# Mutating an antibody Fv against RecX

The target is regulatory protein RecX from a Gammaproteobacteria bacterium.

Target sequence: MAAKPDTKIRDCIMRILARREHGVSEVRQKLAQRGFDKDRADHIIALFQKEDLISDARFAAAYVRSRRQRGYGPRHIEQTLSSKHVQAEDVVVALESFSDWANLALQTRTRRFGEALPIDFKEKSKQMRFLQQRGFSHDHIRFAMAEND

Starting VH and VL, each numbered sequentially: VH: DVQLQESGPSLVKPSQTLSLTCSVTGDTKSYIFWSWIRKFPGNRLEYMGYVAVFDITFYNPSLKSRISITRDTSKNQYYLDLNSVTTEDTATYYCANQRLEYWGQGTLVTVSA VL: DIVLTQSPATLSVTPGNSVSLSCRASQSVDENLHWYQQKSHESPRLLIKAAADRMSGIPSRFSGSGSGTDFTLSINSVETEDFGMYFCQQIEDPPSTFGGGTKLEIK

The predicted pose of the binder on its target:
């Protein structure tokens, strides 16, 4: 049996992972919030990584799927994964696993504003700003606004 | 992708121990928790607990010290023992993977005098 | 334990119409709420995880929404294969708990 604090750390990590995939940074932060010693927490996290119980690659893939279903674009997703210290390599792989971002932008616009395209410049600008705030690229927004030139 | 199958007795007498086995096949190394859930007559579901790597367990407090969940990783088998059963333990018992994505077919266990 | 209250208990609908099923938690579960479908003589099937994340292979006519204490499962244009029981589950506070279910049946 590991030391009593290490057992509590392992139990806490298992409870965290039971909910969903987590990145290493997220697990570390949650353990710190619970008051666990940083060095002991990092040791146990490393064991979980070695056993493939924690994986930033799987976390990134799951995060991309969750966010795109909620109408978020790749720029938003990339910024969040980077802020969670996911390696750029894993972020790129996760984002490239989905290729239909332009159509997702169209669906996201339609869901919020309806299928009719705006004629008025102010309404068009409003819809484009919404898609930009959701993290869609310029090309995706042009497609969603039916500007295919 | 995993397949789960519950096995064990369909009839147990009051005060005895209910013992069930979950046999798992497929991509078993991708999953680290194995849960037991039961469904009572009347469509009430109860999460019973899990066993995981390092023999870490969680048990629903409603089952207190009556429940034990264990594993034999070499056989990819996971075991539920529920002690001192009563007629109120009559239910369909399911095993499932972590996050309850894959479920066994369920086995009805009747506790009857 | 967190109590999940599902309403209505039974919902009768003509195929092609849309429905909404409610799940209310006795305290906040954040977004840690799952939805399951269970048809007669079948095991539960996870439809939606984390309030709104539809599982792979689940038709797009199913959608989930909500956070905190109030959650909704929506089925747009109900099909005949959709009839059965629907359960919500919280995974925020152990032990995990389920709602009492909503039976979706043909009108």

All structures and binding effects here are model predictions, and experiments might show otherwise.

## VH isoleucine 56 to valine, VH phenylalanine 58 to valine

Predicted binding by this candidate resembles that of the starting design. In CDR-H2, VH Ile56 rests against target Arg10 and Met14, whereas valine only grazes target Asp11 and Met14. VH Phe58 has no stable contact, and its replacement just reaches target Arg15. VH Phe54 gains packing against target Leu53, possibly offsetting the loss. Neither mutation is kept.

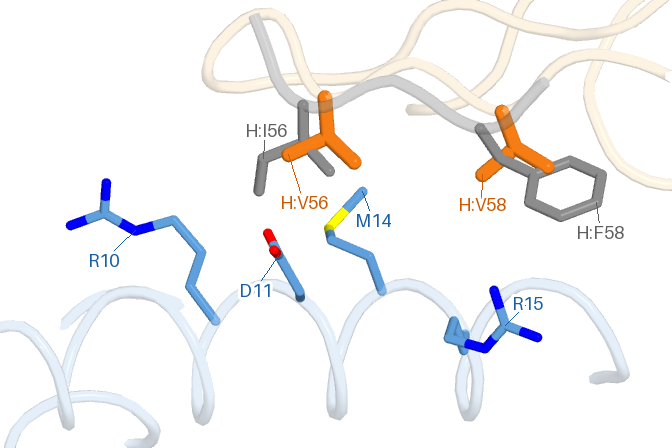
VH isoleucine 56 and phenylalanine 58 to valine, old side chains gray and new orange, with target Arg10, Asp11, Met14 and Arg15 in blue. Here and below, any dashes link polar atoms that lie close in one sampled model; the description keeps to bonds found in a majority of the models.

## VH glutamine 98 to valine, VL asparagine 32 to aspartate

This candidate's computed affinity increases. In CDR-H3, VH Gln98 makes no lasting contact, but valine packs against target Ala18. In CDR-L1, VL Asn32 only brushes target Arg19, while aspartate forms a salt bridge with it. Either match could explain the gain, which comes despite lost contacts from VH Ile32 to target Met14 and from the VL Glu92 backbone to target Arg19. This becomes the working design.

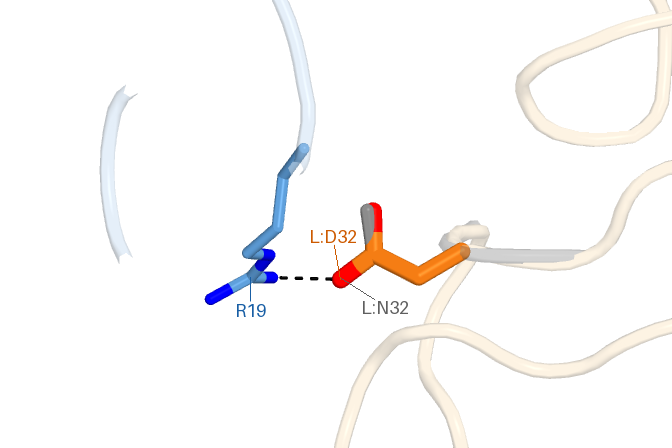
VL asparagine 32 to aspartate, with target Arg19.

## VH tyrosine 50 to asparagine, VL glutamate 31 to proline

If these mutations are made, binding is expected to be far poorer. Beforehand, VH Tyr50 lightly touches target Met14 and Arg15, and VL Glu31 forms a salt bridge with target Arg70. The candidate has no reliable bound structure. Losing either the ring or the charge could be responsible, and both mutations are dropped.

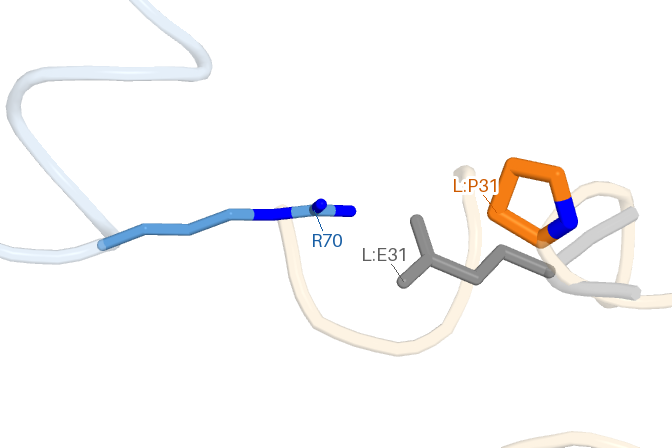
VL glutamate 31 to proline, overlaid on the earlier design's pose, with target Arg70.

## VH tyrosine 50 to valine

Scoring this mutation suggests far poorer predicted binding. Again the Fv cannot be placed with confidence. The faint contacts of VH Tyr50 with target Met14 and Arg15 do not explain so large a loss; perhaps the ring supports the neighbouring loops. Tyrosine stays.

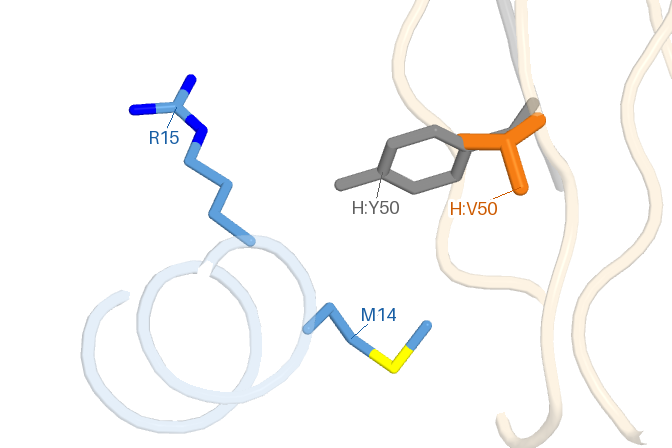
VH tyrosine 50 to valine, with target Met14 and Arg15.

## VL aspartate 32 to glutamate, VL aspartate 53 to tyrosine

This candidate's modelled affinity, set against the working design, comes out far behind. VL Asp32 pairs with target Arg19, while VL Asp53 in CDR-L2 hydrogen-bonds to target Ser66 and pairs with target Arg70. No dependable pose emerges for the replacements. Glutamate keeps the charge but adds length, and tyrosine trades charge for bulk, so either might spoil a salt bridge. Both aspartates stay.

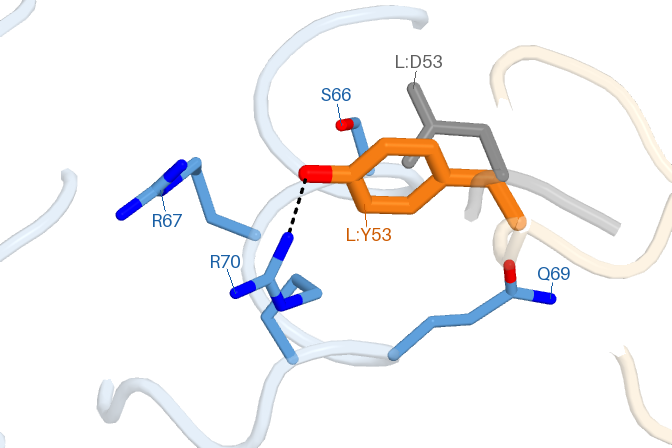
VL aspartate 53 to tyrosine, with target Ser66, Arg67, Gln69 and Arg70.

## VH valine 53 to proline

The prediction flags a possible affinity gain. VH Val53 packs against target Leu53, and proline keeps that contact while also reaching target Met14. Its nonpolar ring suits both side chains, and its restricted backbone may steady CDR-H2. Proline joins the working design.

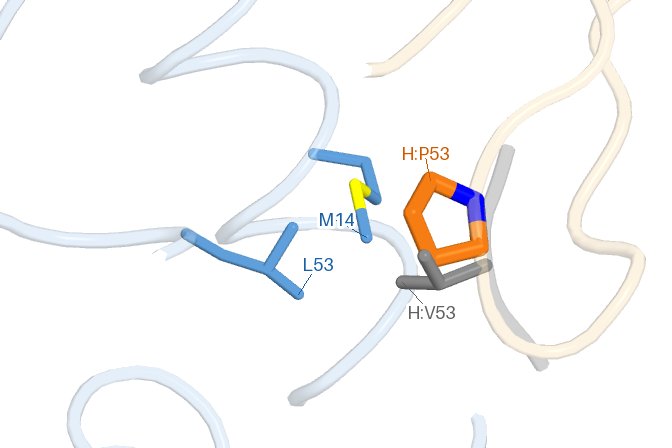
VH valine 53 to proline, with target Met14 and Leu53.

## VH arginine 99 to glutamine, VL isoleucine 91 to methionine

Predicted binding by this candidate trails far behind that of the working design. VH Arg99 hydrogen-bonds to the backbone of target Leu17 and Arg20 and forms a salt bridge with target Glu21. In CDR-L3, VL Ile91 lies against target Arg19. Glutamine gives up charge and reach, and methionine is more flexible than isoleucine, but without a trustworthy pose or separate tests the cause is unresolved. Neither is kept.

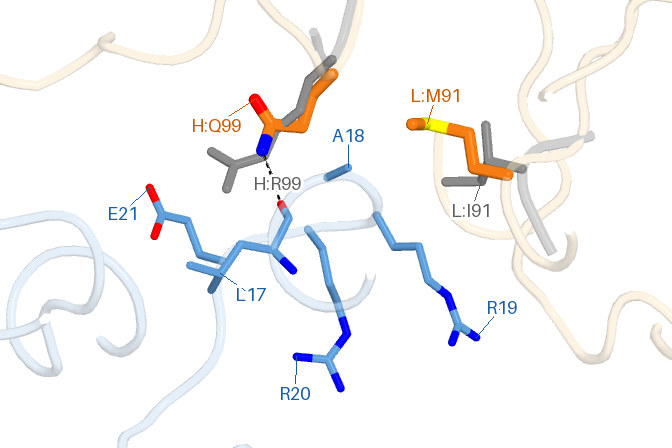
VH arginine 99 to glutamine and VL isoleucine 91 to methionine, with target Leu17 through Glu21.

## VH phenylalanine 54 to leucine, VH arginine 99 to tyrosine

This candidate's computed affinity is roughly maintained. VH Tyr99 loses the salt bridge but hydrogen-bonds to the backbone of target Leu17 and Glu21 and packs along the residues between them. Positive charge therefore seems dispensable here, at least in this pairing. VH Leu54 keeps phenylalanine's contact with target Phe48 and adds target Leu47, Glu51 and Leu53, while some CDR-H2 neighbours lose target Met14 or Arg10. The working design is unchanged.

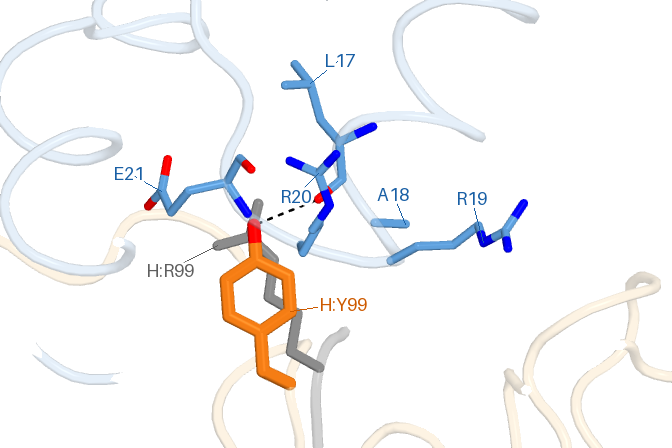
VH arginine 99 to tyrosine, with target Leu17 through Glu21.

## VL arginine 54 to proline

With this mutation, binding is expected to be much poorer. VL Arg54 hydrogen-bonds through its backbone to target Arg65 and Gln69, and the candidate yields no convincing complex. Proline lacks an amide hydrogen and restricts backbone angles, which may disrupt this part of CDR-L2. Arginine stays.

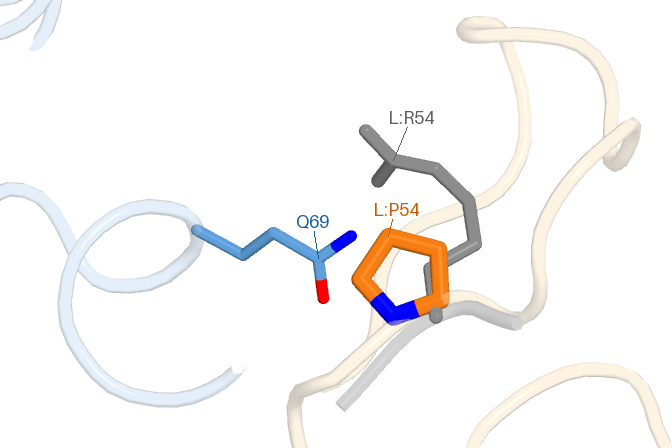
VL arginine 54 to proline, with target Gln69.

## VH isoleucine 32 to asparagine, VH isoleucine 56 to valine

Scoring this pair suggests better predicted binding. In CDR-H1, VH Asn32 retains packing against target Leu53 and adds a hydrogen bond to the backbone of target Glu51, which isoleucine's side chain cannot make. VH Val56 keeps the contacts with target Arg10 and Met14. Nearby, VH Phe54 gains target Leu47 and Glu51, while VH Pro53 loses target Met14. The new hydrogen bond may contribute, but neither mutation is isolated. Both carry forward.

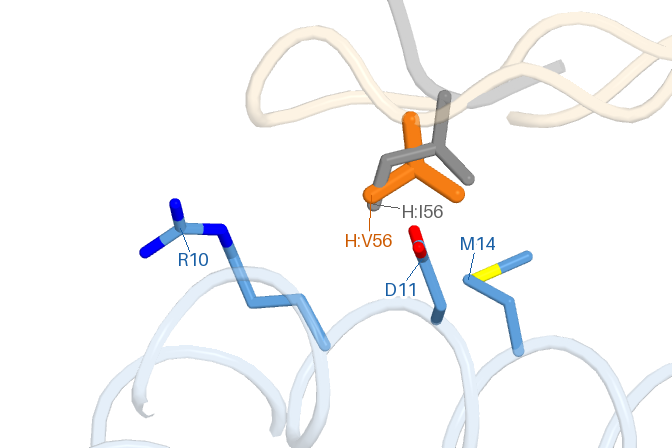
VH isoleucine 56 to valine, with target Arg10, Asp11 and Met14.

## VH valine 56 to asparagine

Set against the working design, this candidate's modelled affinity comes out behind. Asparagine hydrogen-bonds to target Asp11 and still meets target Met14, but gives up valine's packing against target Arg10. VH Phe54 also loses target Leu47 and Leu53. The polar bond apparently does not repay the lost packing, so valine stays.

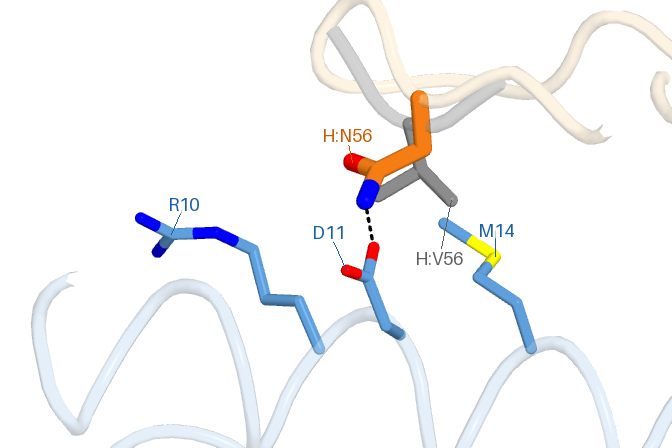
VH valine 56 to asparagine, with target Arg10, Asp11 and Met14.

## VH valine 98 to alanine, VL methionine 55 to alanine

The prediction flags a possible large affinity loss. VH Ala98 scarcely reaches target Ala18, where valine packs. VL Ala55 preserves methionine's backbone hydrogen bond to target Arg65, but VL Lys49 now sits near that arginine. Reduced packing and repulsion between positive charges could both contribute. Neither mutation is kept.

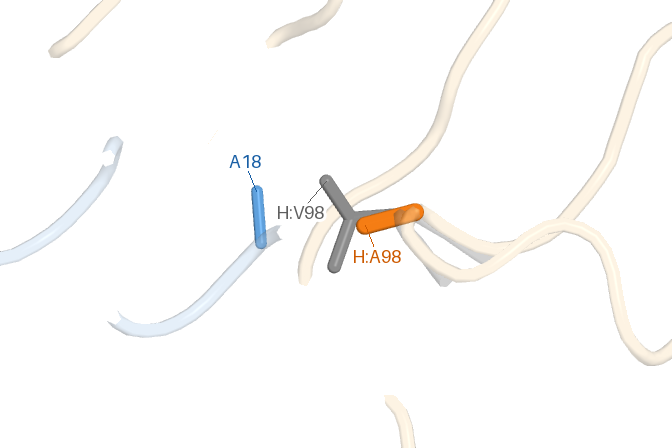
VH valine 98 to alanine, with target Ala18.

## VH proline 53 to isoleucine, VL arginine 54 to serine

Predicted binding by this candidate resembles that of the working design. VH Ile53 keeps proline's contact with target Leu53 and adds target Glu51, though VH Phe54 loses target Leu53. VL Ser54 makes the same backbone hydrogen bonds to target Arg65 and Gln69 as arginine, suggesting that the backbone matters more there than the side chain. The working design stands.

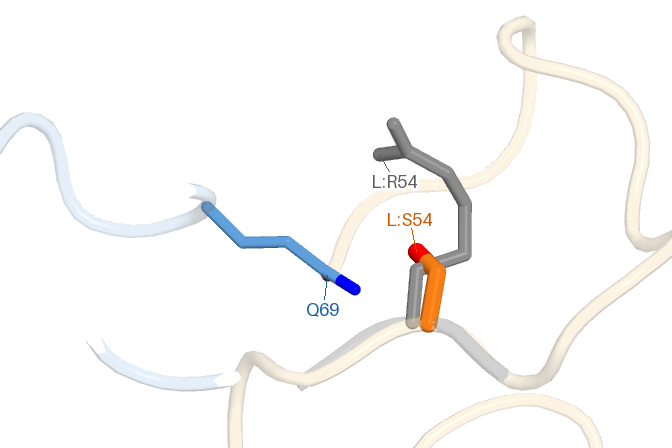
VL arginine 54 to serine, with target Gln69.

## VL isoleucine 91 to glutamate

This candidate's computed affinity decreases sharply. Isoleucine's packing against target Arg19 gives way to a backbone hydrogen bond, and glutamate forms no salt bridge. Contacts regained by VH Pro53 and VL Glu92 do not compensate. A plausible cost is an unpaired charge near the already acidic VL Asp32 and VL Glu92. Isoleucine stays.

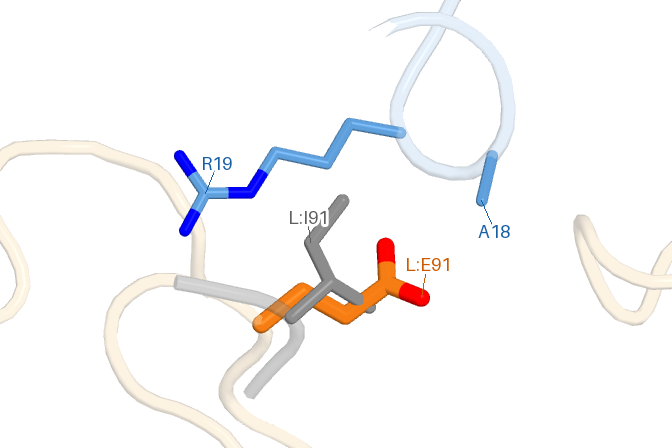
VL isoleucine 91 to glutamate, with target Ala18 and Arg19.

## VH serine 30 to glycine, VL alanine 52 to methionine

If these mutations are made, binding is expected to be better. VL Ala52 only skims target Gln69 and Arg70, whereas the longer methionine packs against that arginine. VH Gly30 trades serine's faint contact with target Arg58 for one with target Glu51. VH Tyr31 now settles against target Asp52, Leu53 and Arg58, while VH Asn32 loses its packing on target Leu53. Glycine may let CDR-H1 shift, though the credit cannot be divided. Both mutations are kept.

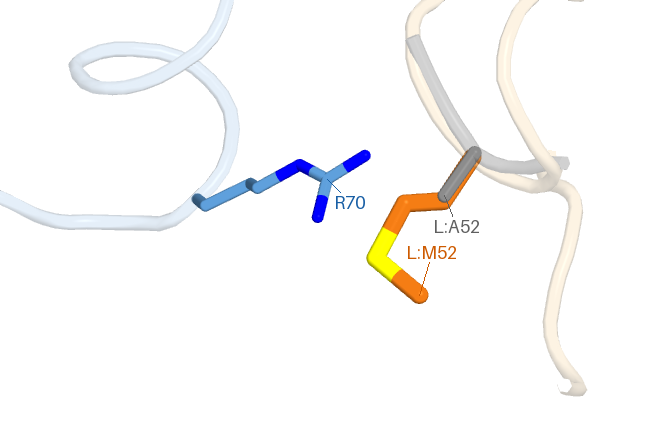
VL alanine 52 to methionine, with target Arg70.

## The final design and what RecX favors

This last working design is the best overall, with a confidently modelled interface and far better predicted binding than the start. It carries VH Gly30, Asn32, Pro53, Val56 and Val98, and VL Asp32 and Met52.

Final sequence: VH: DVQLQESGPSLVKPSQTLSLTCSVTGDTKGYNFWSWIRKFPGNRLEYMGYVAPFDVTFYNPSLKSRISITRDTSKNQYYLDLNSVTTEDTATYYCANVRLEYWGQGTLVTVSA VL: DIVLTQSPATLSVTPGNSVSLSCRASQSVDEDLHWYQQKSHESPRLLIKAAMDRMSGIPSRFSGSGSGTDFTLSINSVETEDFGMYFCQQIEDPPSTFGGGTKLEIK

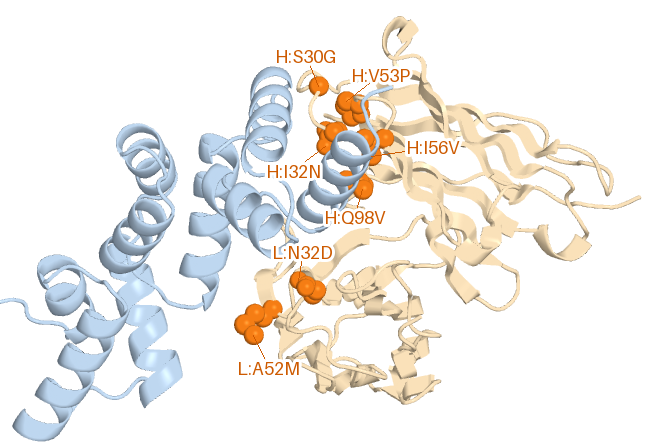
The final complex, with the target pale blue, the binder pale orange and side chains that differ from the start as orange spheres.

The predictions favor meeting the target's arginines with both acids and nonpolar packing. Target Arg19 pairs with VL Asp32 and Glu92 and rests against VL Ile91. Target Arg70 pairs with VL Glu31 and Asp53 and rests against VL Met52.

Around target Met14, Ala18, Phe48 and Leu53, they favor aromatic VH Tyr31, Phe33 and Tyr50, with nonpolar side chains at VH 53, 54, 56 and 98. Hydrogen bonds to the target backbone come from VH Asn32 and from a long donor at VH 99, either arginine or possibly tyrosine.

They disfavor shrinking VH Tyr50, asparagine at VH 56, proline at VL 54 and glutamate at VL 91. Removing the acids facing target Arg70 or trimming VH Val98 also looks unfavorable, though that evidence comes only from paired mutations.